Shaping a minibinder for a DUF6129 domain-containing protein

How does a small helical protein hold on to a surface that mixes charged side chains, exposed backbone and hydrophobic patches? Polar groups need new partners when they lose their water, while nonpolar ones need a matching shape. This site on a DUF6129 domain-containing protein from Betaproteobacteria poses both problems. Nothing here has been measured: the structures and all changes in binding are a model's predictions.

The target, possibly a single domain of the full protein: MTPERLAEVVAAVMRQESISALRGGFPDMIFTECSENDISPRLTPVAETPQALIYLITGVSGHCLEATSDMAVANGVIIASRDEDD

The starting binder, 83 residues long: SSAFLRKFRRTVRALLSRMSRREIARRARARGISVREVREERADIILEAKGLFIGLPDLEAAERRYPEEMRELNARAERFLNN

Structure prediction before any mutation:
Amino acid sequence: MTPERLAEVVAAVMRQESISALRGGFPDMIFTECSENDISPRLTPVAETPQALIYLITGVSGHCLEATSDMAVANGVIIASRDEDD
Amino acid sequence: SSAFLRKFRRTVRALLSRMSRREIARRARARGISVREVREERADIILEAKGLFIGLPDLEAAERRYPEEMRELNARAERFLNN
């Protein structure tokens, strides 16, 4: 994934586009959602929005997704909704 | 199988249920590990679960395609939840 592609994804997340809309706009990417509470504390988000933290992943359907810090190998993101409790 | 899939749905639902800071701390104390280690283990299992379903229509398809991975995931999740 290029920095330009990531910036487009972050902008779409900031506009609060649904995961279906994201998959439609970026059909070559993997998108998954969770709560920030579901994310390992060892991971660092690549970007933040008011509503969500964004993490890079690599993987293919049916295999374990792997978090990565390497944008060049990433083919998807996790969109982790901010936990308003606590 | 139908029985396994019902068990798997129940296990994943329990795993994804919101876990308070107090519950995480209780589990850490009971196991003699850190709060960070409890959170990391839970997060790793959840990420693996999400990976199994990408591009698949339902759990029946996932069991047909990745039966061993689903059994291993369920066992790992049960150990986490029951520990």

The binder's third helix supplies most of the starting interface. Its Arg42 and Asp44 form salt bridges with the target's Asp38 and Arg42, respectively, and its Leu47 rests against target Leu65. Each variant is compared with the baseline, meaning the best design so far.

What does R21Y/G51F do, with aromatic rings in the binder's second and third helices? It is predicted to impair binding. In the baseline, binder Arg21 pairs with target Asp86, and binder Gly51 makes a backbone-to-backbone hydrogen bond with target Gly62. Tyrosine removes the charge, and phenylalanine may crowd a close backbone approach. The variant cannot be placed reliably on the target, so both explanations are inferences.

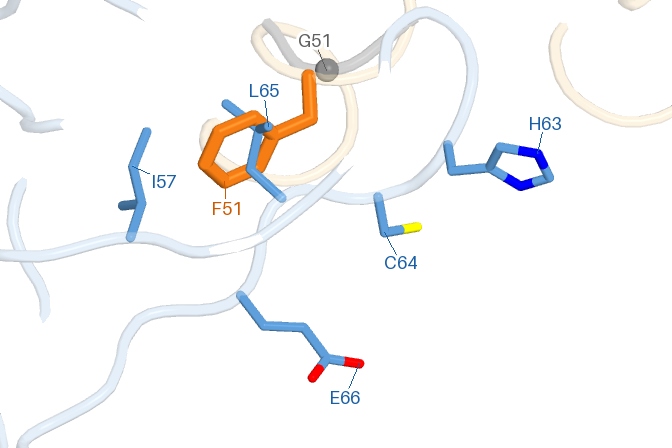
G51F overlaid on the baseline pose, with the old residue gray, the new side chain orange, and target Ile57, His63, Cys64, Leu65 and Glu66 blue. Throughout, dashed lines are the polar contacts of just the one model drawn; some don't hold up in repeat predictions, and the text doesn't count them.

How does G51Q/I54Y fare? This pair is also predicted to impair binding, and its position on the target is uncertain. Binder Ile54, in the loop after the third helix, normally lies against target Ser61 and Leu65 and hydrogen-bonds to Ser61 through its backbone. Both mutations add bulk near the target loop that binder Gly51 touches, and either could be responsible.

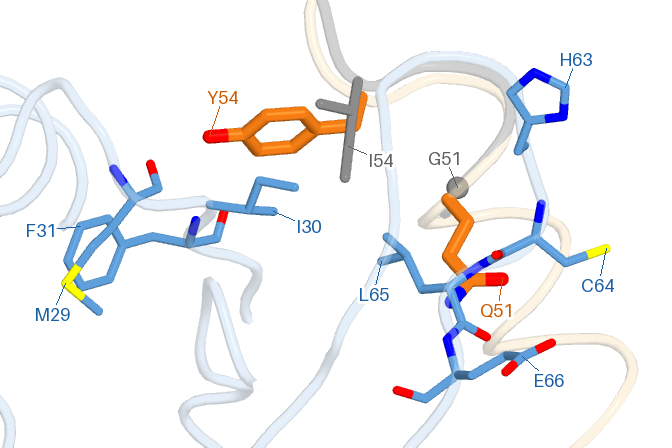
G51Q/I54Y overlaid on the baseline pose, near target residues including Ile30, His63 and Leu65.

What follows from R18E/L47Q? Binding is predicted to suffer. Binder Arg18, in a loop, forms salt bridges with target Asp83 and Asp85, which would be expected to repel a glutamate. Glutamine at binder position 47 puts a polar amide where leucine met target Leu65. No dependable complex emerges to show which cost matters more.

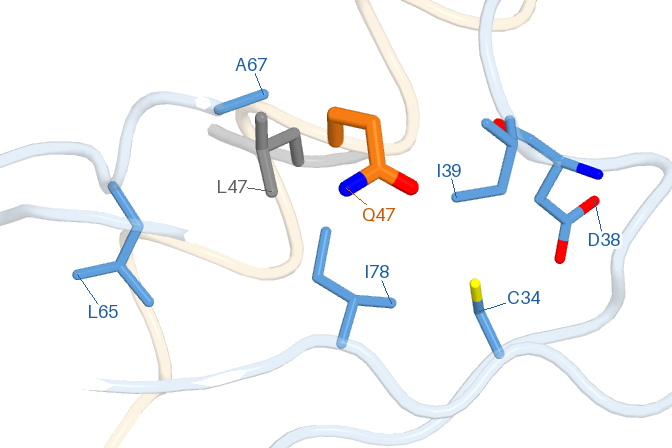
L47Q among target Cys34, Asp38, Ile39, Leu65, Ala67 and Ile78.

And the short polar side chains of K50N/I54S? They are predicted to impair binding, leaving the starting design as the baseline. Binder Lys50 reaches from the third helix to the backbone of target Glu33 and lies along Cys34. Asparagine may be too short for that, while serine gives up the hydrocarbon that binder Ile54 offers target Leu65. The model finds no convincing arrangement for the variant.

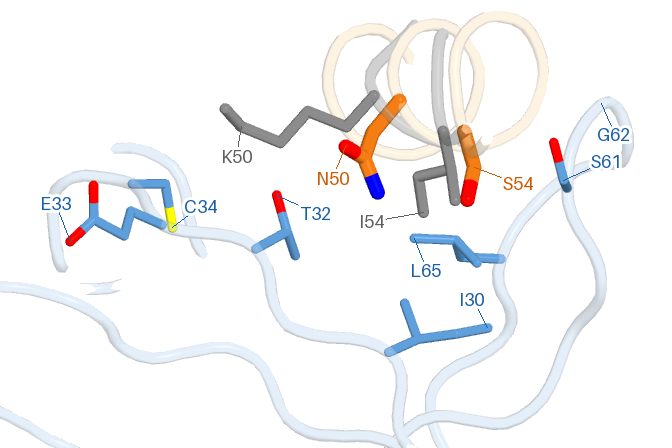
K50N/I54S overlaid on the baseline pose, near target residues including Glu33, Cys34, Ser61 and Leu65.

What is the effect of R65A, in the binder's fourth helix? Predicted binding is about the same, and the mutation is not kept. Neither arginine nor alanine makes a lasting contact with the target here.

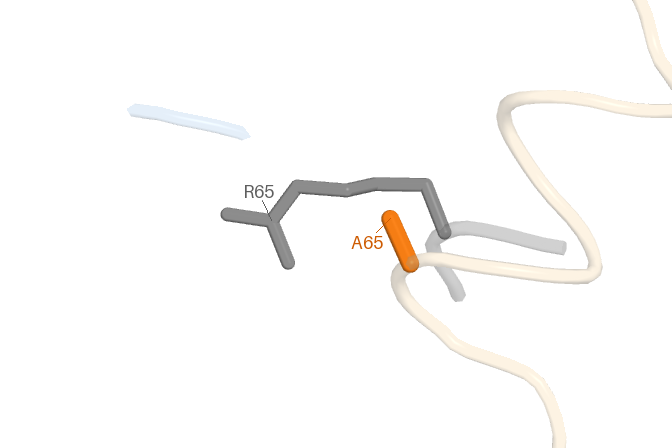
R65A, with no target residue near enough to draw.

What about E48Y/F53L, both in the third helix? The pair is predicted to improve binding and becomes the baseline. Neither binder position touches the target consistently, before or after, so direct contacts do not explain the gain. An effect on the binder's own packing is possible, and neither mutation can be credited alone.

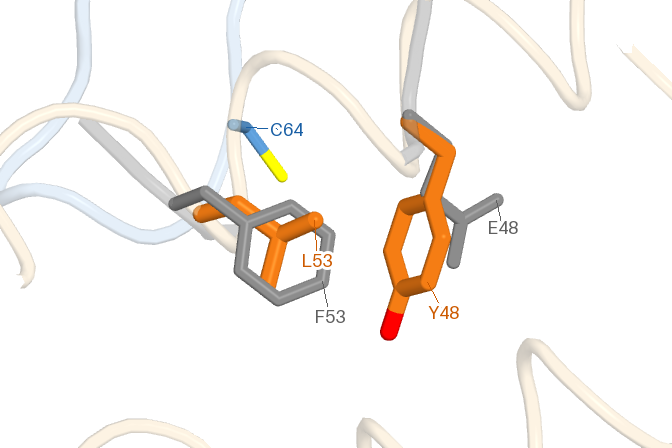
E48Y/F53L, shown with target Cys64.

How does this baseline respond to L47V/K50N? The prediction is a large impairment of binding, with no trustworthy placement on the target. Both side chains become shorter, which could pull binder position 47 back from target Leu65 and cost the hydrogen bond from binder Lys50 to the backbone of target Glu33.

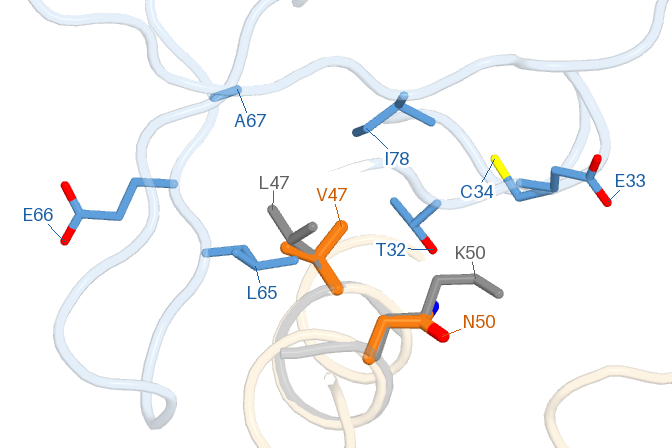
L47V/K50N overlaid on the baseline pose, near target residues including Glu33, Cys34, Leu65 and Ile78.

What happens with E40F/Y66N? It is predicted to impair binding severely. In the baseline, binder Glu40 sits on the third helix against target Pro41, while the binder's loop residue Tyr66 only grazes target Ser61, Gly62 and His63. A phenyl ring may fit poorly beside the proline, and it removes a negative charge near target Arg42. The variant's contacts are unresolved, however, and the loss of tyrosine may also count.

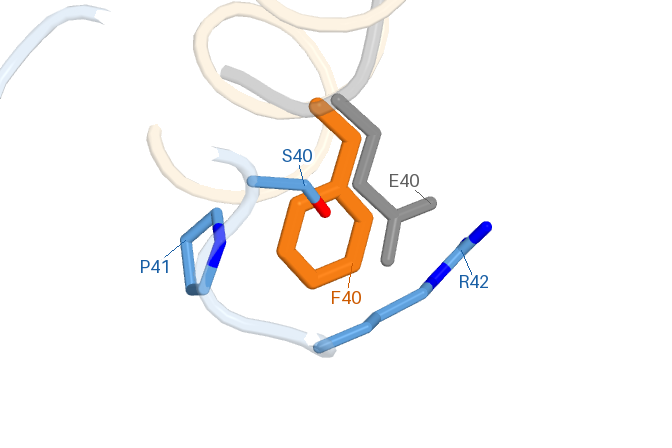
E40F beside target Ser40, Pro41 and Arg42.

What does R65A do now that Tyr48 and Leu53 are in the binder? This time it is predicted to improve binding, and it is carried forward. Position 65 still has no steady partner, but binder Leu52 and Ile54 now settle against target His63, while binder Arg42 loses its hydrogen bond to the backbone of target Asn37. The effect appears indirect, and it shows that a mutation's value can depend on the sequence around it.

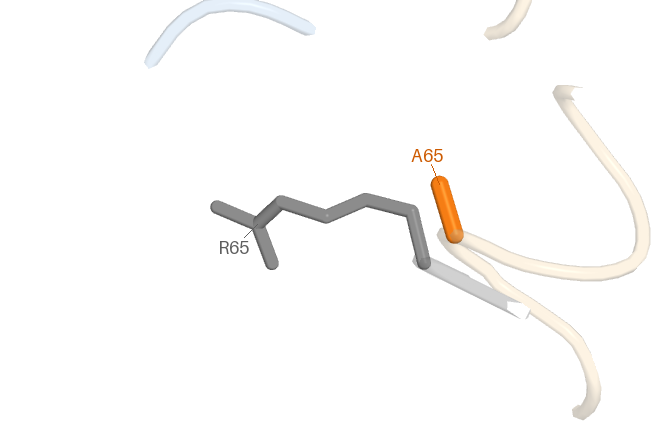
R65A in the binder, with no target residue within drawing range.

What does L47V do by itself? It is predicted to impair binding greatly. Binder Val47 still touches target Leu65, but binder Leu52 and Ile54 both leave target His63. Ile54 instead meets target Ile30, and backbone hydrogen bonds form from binder Gly51 and Ile54 to target Gly62 and Ser61, respectively, evidently without compensating. Valine is shorter than leucine and branches closer to the backbone, so it may seat the helix differently. Hydrophobicity alone seems insufficient here.

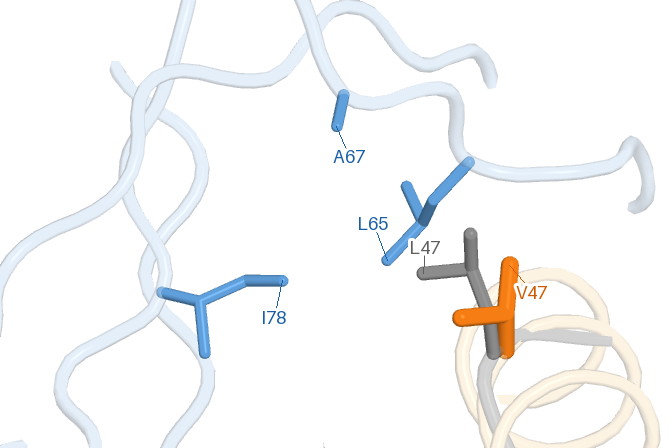
L47V facing target Leu65, Ala67 and Ile78.

Where does R21Q/E40W lead? Predicted binding falls sharply, and the model cannot settle on a bound structure. Binder Arg21 pairs with target Glu36 in this baseline, a salt bridge that neutral glutamine cannot make. Tryptophan puts a large ring where binder Glu40 meets target Pro41. Both aromatic replacements at position 40 accompany large losses, though each comes with another mutation.

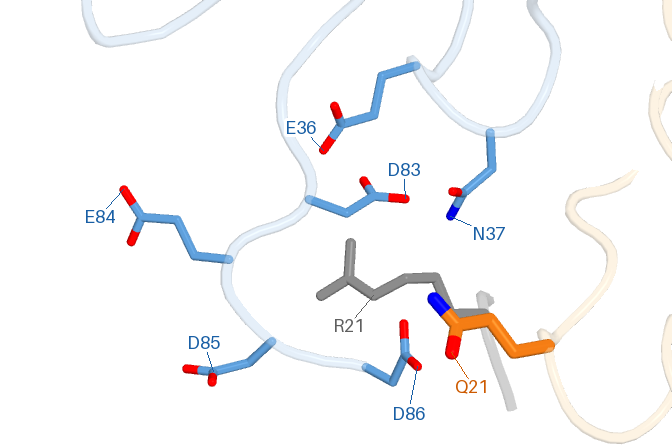
R21Q near target Glu36, Asn37 and the acidic stretch from Asp83 to Asp86.

What comes of the two arginines in A43R/K50R? They are predicted to impair binding markedly, with no well-defined complex. Binder Ala43 tucks against target Ile39 and Ser40, where a long side chain may lack room. At binder position 50, arginine keeps the charge, but its broad, flat tip may not reproduce lysine's bond to the backbone of target Glu33.

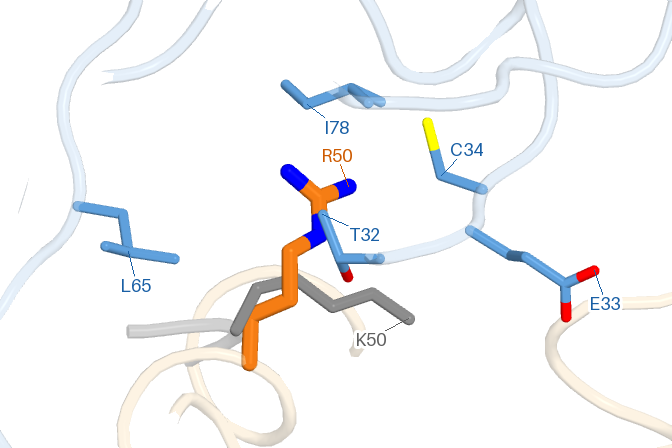
K50R near target Thr32, Glu33, Cys34, Leu65 and Ile78.

How does R36M/I54S compare? It is predicted to impair binding. On the binder's third helix, Met36 preserves arginine's contact with target Pro41. Binder Ser54, though, only brushes target Ile30, whereas isoleucine lay against His63 and Leu65, and binder Leu52 also loses target His63. New contacts from binder Arg42, Tyr48 and Tyr66 to target Asn37, Cys64 and Gly62, respectively, do not make up the difference. Lost nonpolar packing at position 54 is the likelier cause, although it is not isolated.

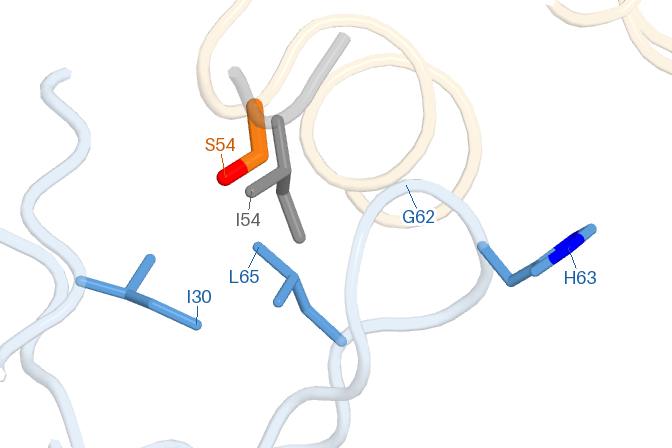
I54S beside target Ile30, Gly62, His63 and Leu65.

Does R39K, on the third helix, change anything? Binding is predicted to stay much as it is, and the baseline stands. Binder Arg39 hydrogen-bonds to the backbone of target Glu36 and Ile39 and leans on Pro41. Lysine keeps only the proline contact, suggesting that those hydrogen bonds add little net benefit.

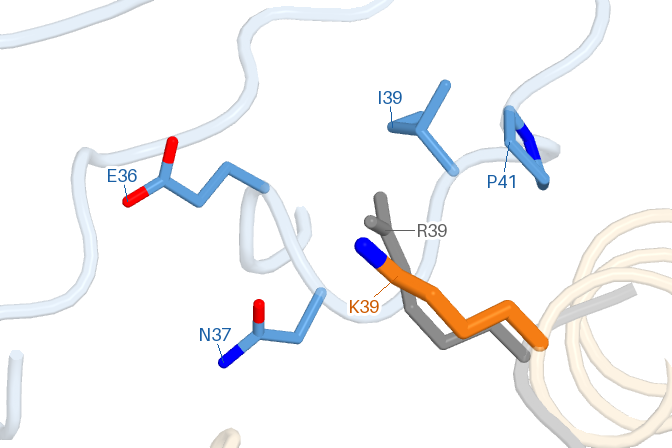
R39K with target Glu36, Asn37, Ile39 and Pro41.

What about the smaller residues of A43G/I54V? Together they are predicted to improve binding, and both enter the baseline. Binder Gly43 only skims target Asp38 and Ser40, giving up alanine's packing against Ile39 and Ser40. Binder Val54 keeps target Leu65 and trades His63 for Ile30, while binder Arg42 regains its bond to the backbone of target Asn37. Glycine may let the helix sit closer, and valine, unlike serine, remains nonpolar. Their separate contributions are unknown.

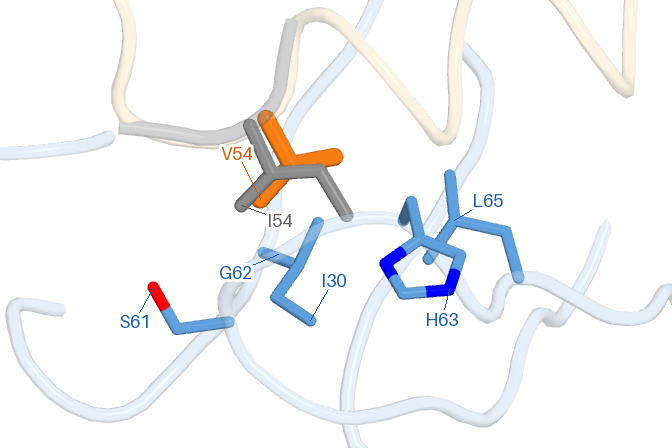
I54V among target Ile30, Ser61, Gly62, His63 and Leu65.

And R36K? It leaves predicted binding essentially unchanged and is not adopted. Binder Arg36 rests on target Pro41, which lysine hardly reaches, so this contact appears to be a minor one.

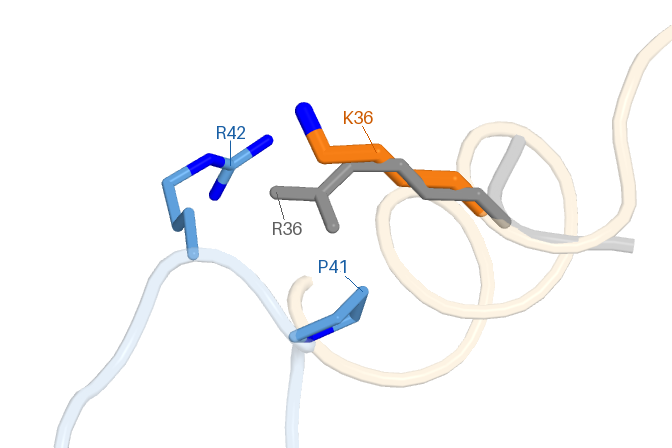
R36K beside target Pro41 and Arg42.

The best design overall carries A43G/E48Y/F53L/I54V/R65A. It is predicted to bind far better than the starting binder, and its interface is modelled with confidence.

Its sequence: SSAFLRKFRRTVRALLSRMSRREIARRARARGISVREVREERGDIILYAKGLLVGLPDLEAAERAYPEEMRELNARAERFLNN

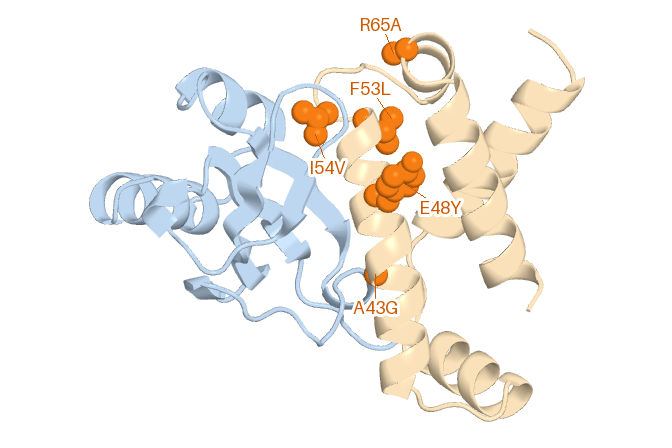
The final complex, with the target pale blue, the binder pale orange and the side chains that differ from the start as orange spheres.

For this target, the predictions favor a helix with closely fitted nonpolar contacts flanked by complementary charges. The clearest preference is leucine at binder position 47, against target Leu65. Binder position 54 suits a compact hydrophobic side chain, valine or isoleucine, and position 43 a very small residue. Binder Leu52 and Tyr66 cover target His63. Around them, binder Arg18, Arg21 and Arg42 pair with target Asp83, Glu36 and Asp38, respectively, binder Glu40 and Asp44 pair with target Arg42, and binder Lys50 reaches the backbone of target Glu33.

Lysine is tolerated at binder positions 36 and 39, and positions with no steady target contact can still matter. The predictions argue against valine at binder position 47. Less certainly, because the mutations come in pairs, they also disfavor bulk at 40, 43 and 51, glutamine at 47, serine or tyrosine at 54, replacing Lys50, and removing the positive charges at 18 and 21.